Biochemist: What is the target?

Structural biologist: UDP-3-O-[3-hydroxymyristoyl] glucosamine N-acyltransferase from Enterobacterales, an enzyme of lipid A synthesis, possibly just one domain of it. The site combines largely hydrophobic strand and helix residues with neighbouring loops.

Biochemist: The target sequence is MPSIRLADLAQQLDAELHGDGDIVITGVASMQSAQTGHITFMVNPKYREHLGLCQASAVVMTQDDLPFAKSAALVVKNPT

The starting nanobody, numbered sequentially along its chain, is EVQLVESGGGLVQAGGSLRLSCVASGINVRTSMLAWYRQPPGNERDWVATILLEMIDYADSVKGRFTVSRDNAKNTLYLQMNSLEPEDTATYYCWDVLVNIWGQGTLVTVSS

Modelled complex:
């Protein structure tokens, strides 16, 4: 069974966990298609408003994106 | 410093196959969140596939034809493209989601 707890995933990726670390991630998906159990990612800050419509259990984002999060998040270094 | 370098593009006839490579330095492909995107001529970049650990997702348009894999010893991400169609013509990019670094791209042209 392919699954990983969000806290364990954060450790493997060296990312900062925000939210419930017991969430189980079973797959990766785009923001538009993600459902419960999926982790997704945000390409561009202009998509911050789409976070409210996203069904993903977690989102990979930057520190600057974090105030807009509506789900658990894995925070990585800001892209420059 | 992180670098991603794509290669393997070229001219291929419809129905053919190509394997693209993305050689990484400064990151570990095993523990990175990596994606393939493509930009058809005159269009925006389109998502192709994402890999994170053992989890992989593909765009509907490439499912069954494209396969993502990694060679951890060579620190390289691959995109195997089979049954190519003219609509697959694009510059293909690899992208490291966690550090937000893009490669320079490799051009694939599929002739009818």
């Amino acid at each position: 069974m392919p699954s990983i707890r969000l806290a364990d995933l954060a450790q493997q990726l060296d990312a900062e966990l925000h939210g419930d670390g017991d969430i189980v991630i079973t797959g990766v998906a785009s923001m538009q298609s993600a459902q419960t159990g999926h982790i997704t990612f945000m390409v561009n800050p202009k998509y911050r408003e789409h976070l409210g419509l996203c069904q993903a259990s977690a989102v990979v984002m930057t520190q600057d994106d974090l105030p807009f999060a509506k789900s658990a998040a894995l925070v990585v270094k800001n892209p420059t | 410093e992180v670098q991603l370098v794509e290669s393997g593009g070229g001219l291929v006839q419809a129905g053919g196959s190509l394997r693209l490579s993305c050689v990484a330095s400064g990151i570990n492909v095993r523990t990175s969140m990596l994606a393939w995107y493509r930009q058809p001529p005159g269009n925006e970049r389109d998502w192709v596939a994402t890999i994170l650990l053992e989890m992989i997702d593909y765009a509907d348009s490439v499912k069954g034809r494209f396969t993502v894999s990694r060679d951890n010893a060579k620190n390289t991400l691959y995109l195997q493209m089979n049954s190519l169609e003219p609509e697959d013509t694009a510059t293909y990019y690899c992208w490291d989601v966690l550090v937000n670094i893009w490669g320079q791209g490799t051009l694939v042209t599929v002739s009818s």

Structural biologist: All the structures and binding changes here come from computation, not measurement.

Biochemist: The first candidate carries p.Asn100Asp in CDR3, where the asparagine rests on target Pro79. What happens?

Structural biologist: It ranks better and becomes the working design. Asp100 has no stable target contact, but the binder's framework gains some: Tyr37 with target Val43, and Trp47 with target Ser30 and Phe41. The benefit may be indirect.

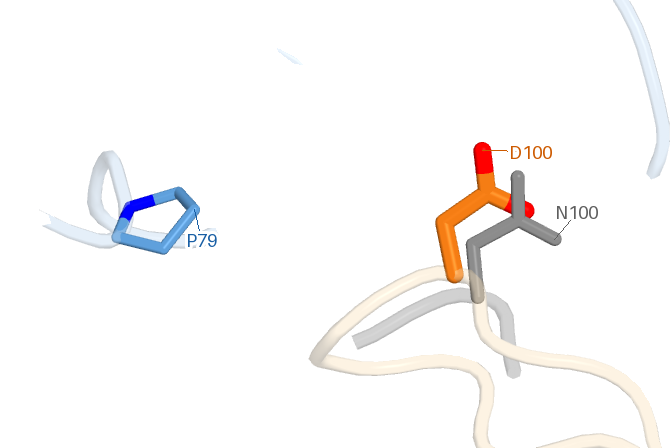
p.Asn100Asp near target Pro79, with the old side chain gray, the new one orange and target residues blue. In every panel, a dashed line is a polar contact in that particular model; the text goes by what most predictions agree on, which may be fewer bonds.

Biochemist: What about p.Thr50Ser with p.Asp57Glu in CDR2? Thr50 touches target Val28 and Phe41; Asp57 touches target Val28 and Ala29.

Structural biologist: This pair ranks better, and both are carried forward. Ser50 keeps its neighbours and hydrogen-bonds to the backbone of target Val28. The longer Glu57 adds target Gly27 and His38, hydrogen-bonding to the histidine. Either bond could help.

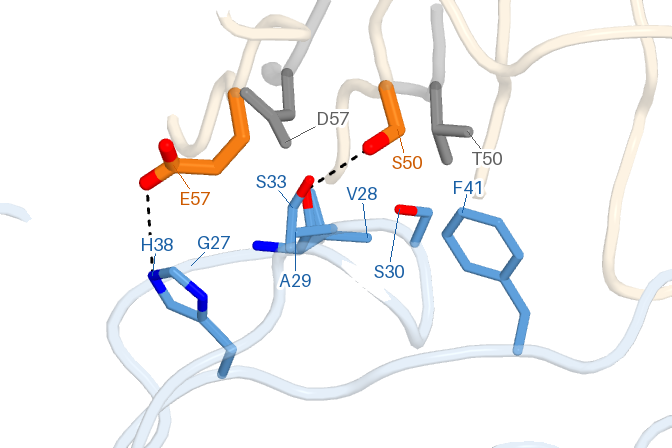
p.Thr50Ser and p.Asp57Glu with target Val28, Ala29, His38 and Phe41.

Biochemist: Met55 in CDR2 lies along target Pro2, Ile25, Thr26 and Gly27. How does p.Met55His do?

Structural biologist: It ranks far worse. His55 hydrogen-bonds to the backbone of target Pro2 and Thr26 but loses target Ile25. Those bonds apparently cannot replace methionine's flexible, nonpolar packing.

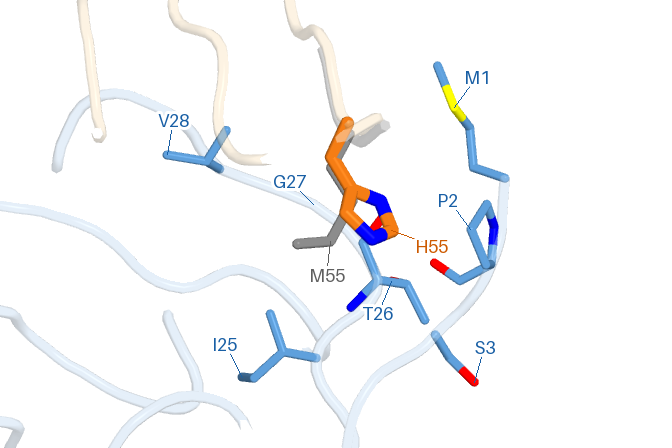
p.Met55His with target Pro2, Ile25, Thr26 and Gly27.

Biochemist: And p.Met55Leu together with p.Glu54Pro, where the glutamate touches target Pro2?

Structural biologist: The candidate ranks far worse. Both new residues reach target Ile4, and Leu55 exchanges target Pro2 for Val28, while binder Met33 loses target Val28 and Ile39. Branching or a stiffer loop could be responsible.

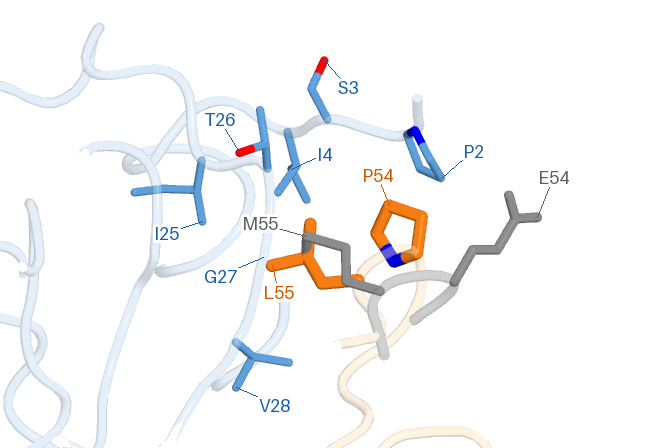
p.Glu54Pro and p.Met55Leu with target Pro2, Ile4, Ile25 and Val28.

Biochemist: Take p.Thr31Gln in CDR1 with p.Leu98Gly in CDR3. Thr31 grazes target Leu13, and Leu98 sits against it.

Structural biologist: Together they rank far worse. Gln31 only brushes target Gln12 and Leu13, and Gly98 makes no lasting contact. Losing a hydrophobic side chain is a plausible cause, though the substitutions aren't separated.

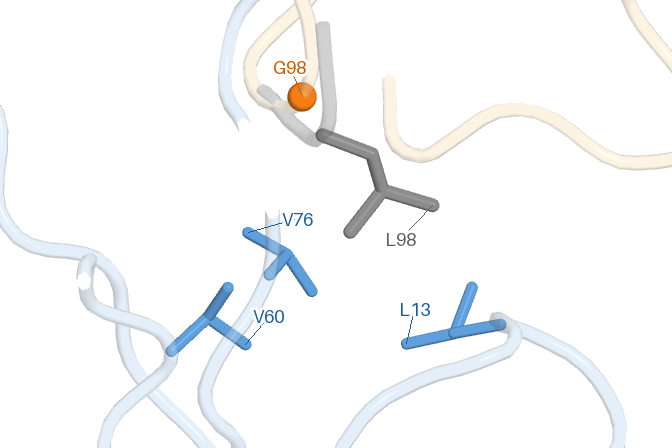
p.Leu98Gly with target Leu13, Val60 and Val76.

Biochemist: How about p.Ser50Asp with p.Asp100Glu? Ser50 bonds to target Val28, while Asp100 at most skims target Thr80.

Structural biologist: That ranks far worse, and the pose shifts. Glu100 reaches target Val43, but Asp50 loses the hydrogen bond and scarcely meets the loop. A carboxylate probably suits the nonpolar surroundings of position 50 poorly, though Glu100 may contribute.

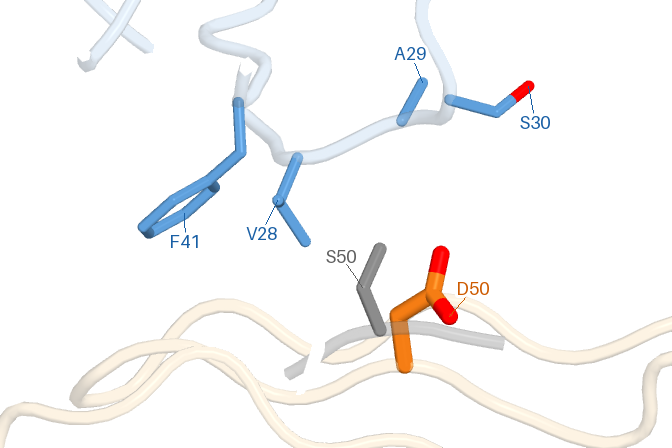
p.Ser50Asp with target Val28, Ala29, Ser30 and Phe41.

Biochemist: Glu57 runs along target Gly27 to Ala29 and bonds to target His38. What does p.Glu57Trp give?

Structural biologist: A candidate that ranks far worse, with no reliable pose. The indole may be too bulky, and it cannot accept a hydrogen bond as glutamate does.

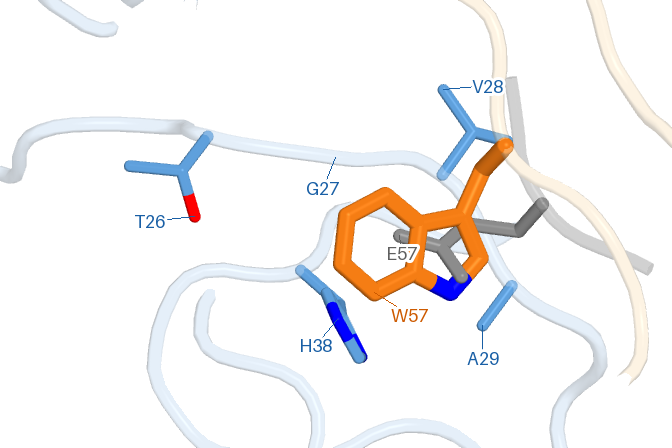
p.Glu57Trp with target Gly27, Val28, Ala29 and His38.

Biochemist: In CDR3, Val97 touches target Phe41 and Val60, and Leu98 touches target Leu13. What of p.Val97Phe with p.Leu98Val?

Structural biologist: The combination ranks far worse. Phe97 adds target Met42, Val98 contacts target Val76 instead of Leu13, and binder Trp47 loses target Phe41. The larger ring may disturb the surrounding packing.

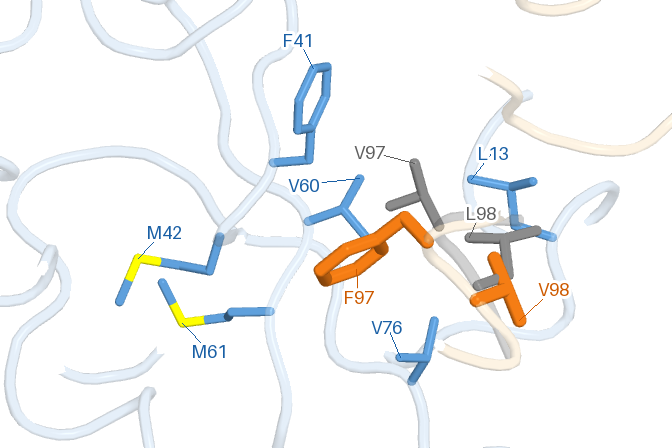
p.Val97Phe and p.Leu98Val with target Leu13, Phe41, Met42, Val60 and Val76.

Biochemist: And p.Glu54Pro with p.Ile101Leu? Glu54 meets target Pro2; Ile101 in CDR3 hardly reaches target Thr80.

Structural biologist: This one ranks worse. Pro54 retains target Pro2, Leu101 has no consistent contact, and binder Glu57 loses its bond to target His38. Proline may distort CDR2, but neither candidate containing it isolates that effect.

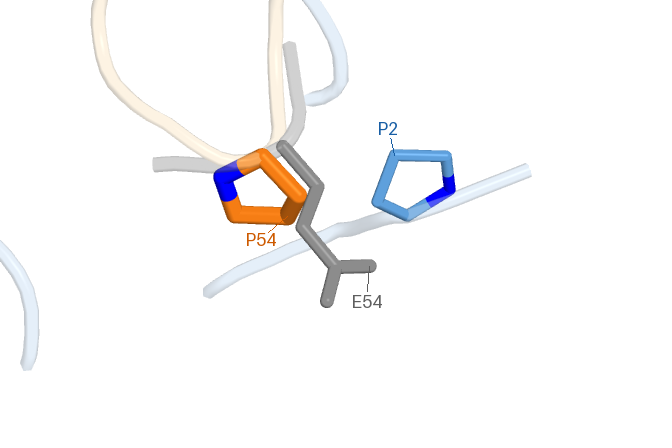
p.Glu54Pro beside target Pro2.

Biochemist: Consider p.Leu53Tyr with p.Leu98Val. Leu53 in CDR2 lightly brushes target Ile4, Leu9 and Gln12, and Leu98 leans on target Leu13.

Structural biologist: The pair ranks better and joins the working design. Tyr53 hydrogen-bonds to target Gln12, while Val98 touches both target Leu13 and Val76. Either could account for the gain. Val98's acceptability here also suggests that Phe97 is the problem in the earlier pairing.

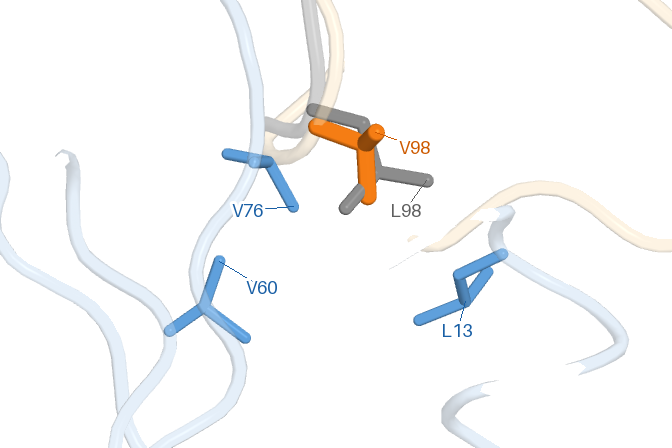
p.Leu98Val with target Leu13, Val60 and Val76.

Biochemist: What about p.Ser50Thr with p.Glu57Asp, restoring the starting residues where serine and glutamate bond to target Val28 and His38?

Structural biologist: The reversal ranks far worse. Both hydrogen bonds disappear, and binder Met33 loses target Val28, Ile39 and Val60. These two positions seem to influence how neighbouring residues settle.

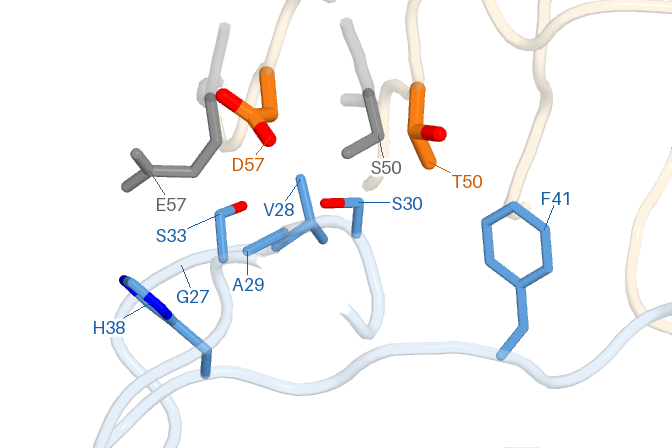
p.Ser50Thr and p.Glu57Asp with target Val28, Ala29, His38 and Phe41.

Biochemist: Trp95 in CDR3 covers target Phe41 and Val43. How does p.Trp95Val fare?

Structural biologist: It ranks far worse. Val95 keeps no stable contact, and binder Val97 and Val98 change partners. Valine is presumably too short to cover that hydrophobic surface.

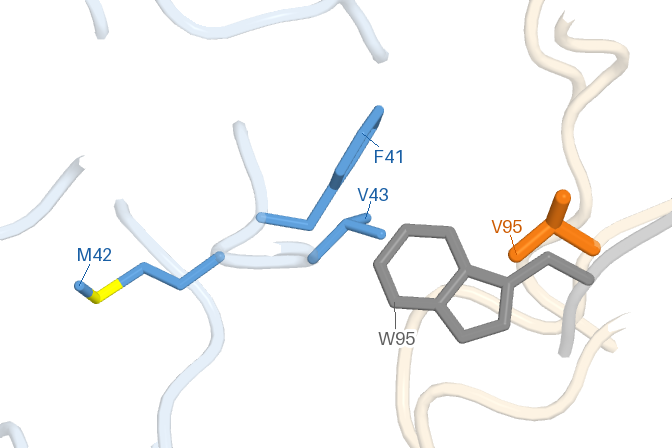
p.Trp95Val with target Phe41, Met42 and Val43.

Biochemist: Asp100 has no persistent target contact. What happens with p.Asp100Gly?

Structural biologist: The result ranks far worse and lacks a dependable pose. Contacts don't explain this; aspartate may help organize CDR3.

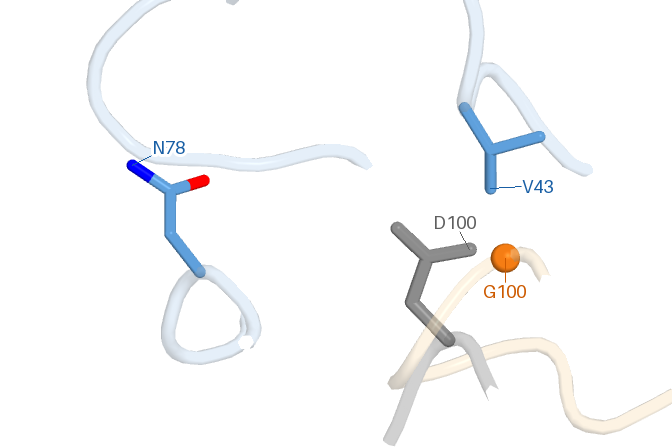
p.Asp100Gly with target Val43 and Asn78.

Biochemist: And p.Ser50Thr alone, where serine touches target Phe41 and bonds to target Val28?

Structural biologist: Alone, it ranks far worse. Thr50 touches both residues but makes no backbone hydrogen bond, and binder Met33 and Glu57 lose contacts. The extra methyl probably keeps the hydroxyl out of position.

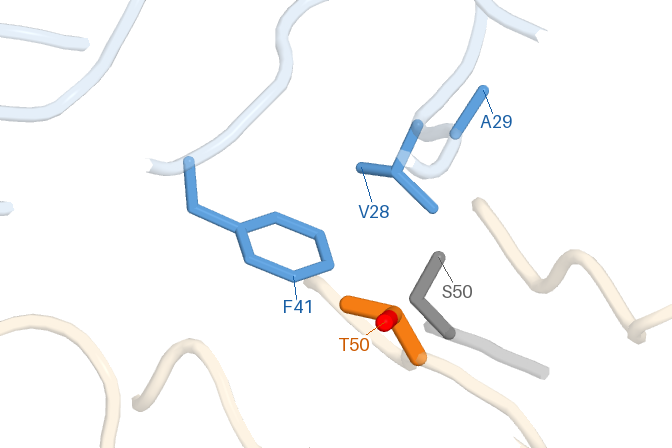
p.Ser50Thr with target Val28, Ala29 and Phe41.

Biochemist: What about p.Ser50Tyr, at that same spot against target Val28 and Phe41?

Structural biologist: Tyrosine ranks far worse, and no convincing pose emerges. Together with threonine and aspartate, it suggests a tight space suited to a small, neutral hydrogen-bonding group.

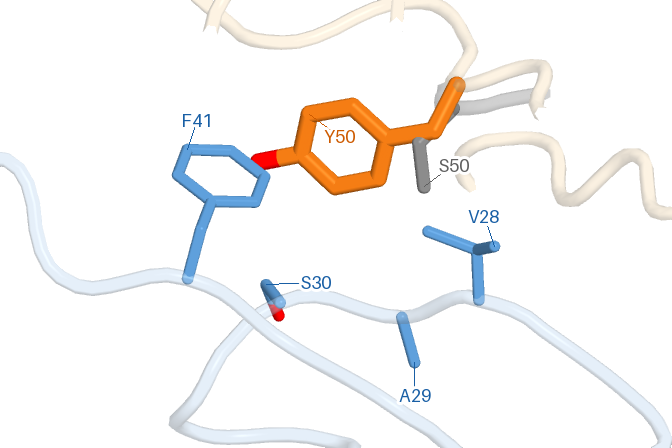
p.Ser50Tyr with target Val28, Ala29, Ser30 and Phe41.

Biochemist: How does p.Asp100Asn do, replacing the aspartate that has no steady partner with the original residue?

Structural biologist: It ranks far worse, with the pose uncertain. The two residues are similar in size, so the charge may matter, which would also fit the glycine result. No target contact accounts for it.

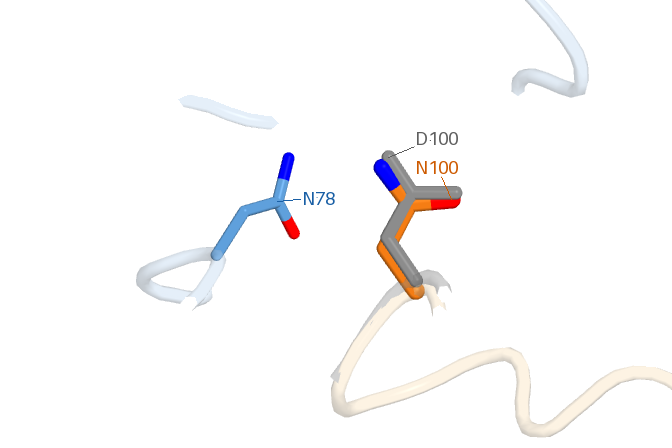
p.Asp100Asn near target Asn78, with the variant laid onto the earlier design's pose.

Biochemist: Take p.Leu52Trp with p.Val98Met. Leu52 in CDR2 touches target Leu9 and Val28; Val98 touches target Leu13 and Val76.

Structural biologist: They rank far worse, and the binder adopts a different pose. Met98 keeps the same partners, while Trp52 leaves target Leu9 and meets target Leu13, Val28, Ile39, Phe41 and Val60. Its bulk may force the rearrangement, although Met98 could share responsibility.

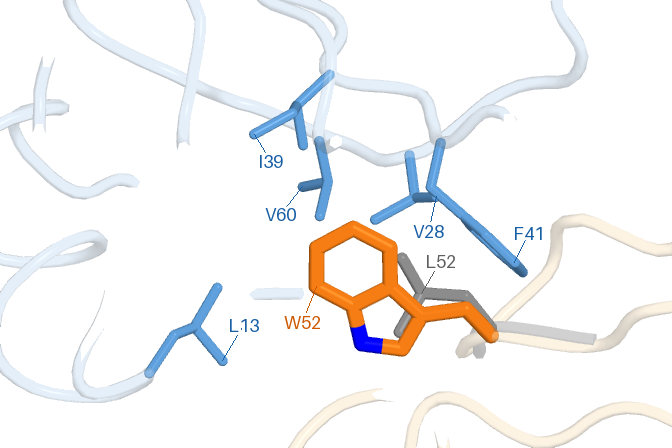
p.Leu52Trp with target Leu13, Val28, Ile39, Phe41 and Val60, with the old binder laid onto the new pose.

Biochemist: Met33 in CDR1 nestles against target Val28, Ile39 and Val60. What does p.Met33Leu do?

Structural biologist: That candidate ranks far worse, without a trustworthy pose. Leucine is also hydrophobic, so methionine's unbranched reach is likely what fits here.

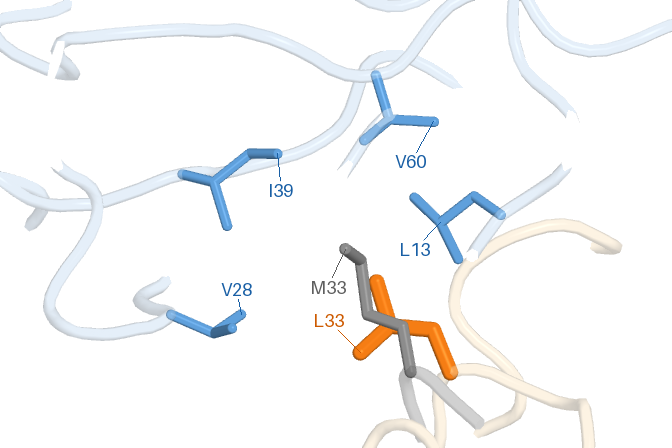
p.Met33Leu with target Leu13, Val28, Ile39 and Val60.

Biochemist: Which design is best overall?

Structural biologist: The working design with p.Thr50Ser, p.Leu53Tyr, p.Asp57Glu, p.Leu98Val and p.Asn100Asp. It ranks far better than the start, and its predicted interface is confident.

Its sequence is EVQLVESGGGLVQAGGSLRLSCVASGINVRTSMLAWYRQPPGNERDWVASILYEMIEYADSVKGRFTVSRDNAKNTLYLQMNSLEPEDTATYYCWDVVVDIWGQGTLVTVSS

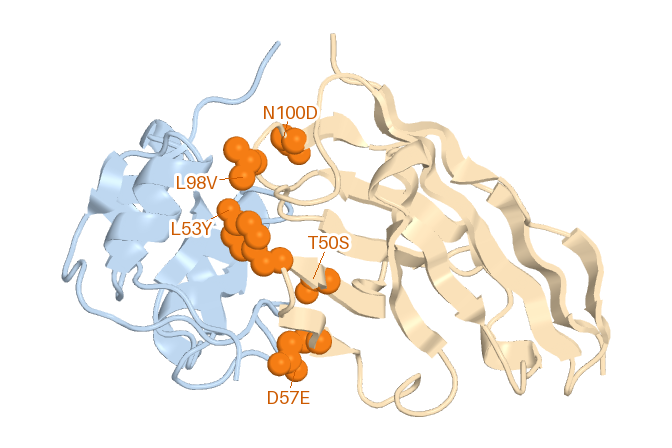
The final complex, with the target pale blue, the binder pale orange and side chains differing from the start as orange spheres.

Biochemist: So what does this target want from a binder?

Structural biologist: The predictions favor closely fitted hydrophobic packing. Binder Trp95 supplies a broad ring over target Phe41 and Val43, supported by framework Tyr37 and Trp47. Flexible methionines suit binder position 33, against target Val28, Ile39 and Val60, and position 55, along the target's Ile25 loop. Modest aliphatic side chains at binder positions 52, 97 and 98 complete the patch.

Among polar residues, they favor binder Ser50 bonding to target Val28's backbone, Glu57 reaching target His38 and Tyr53 meeting target Gln12, though the gains come from paired substitutions. Binder Asp100 is favored despite lacking a steady contact. Framework Glu44 also forms a modelled salt bridge with target Lys46, whose importance is untested.

In the binder, the predictions argue against enlarging Ser50, shrinking Trp95, replacing either methionine, putting tryptophan at 57 or neutralizing Asp100. On weaker, paired evidence, they also disfavor large rings at 52 or 97, proline at 54 and glycine at 98.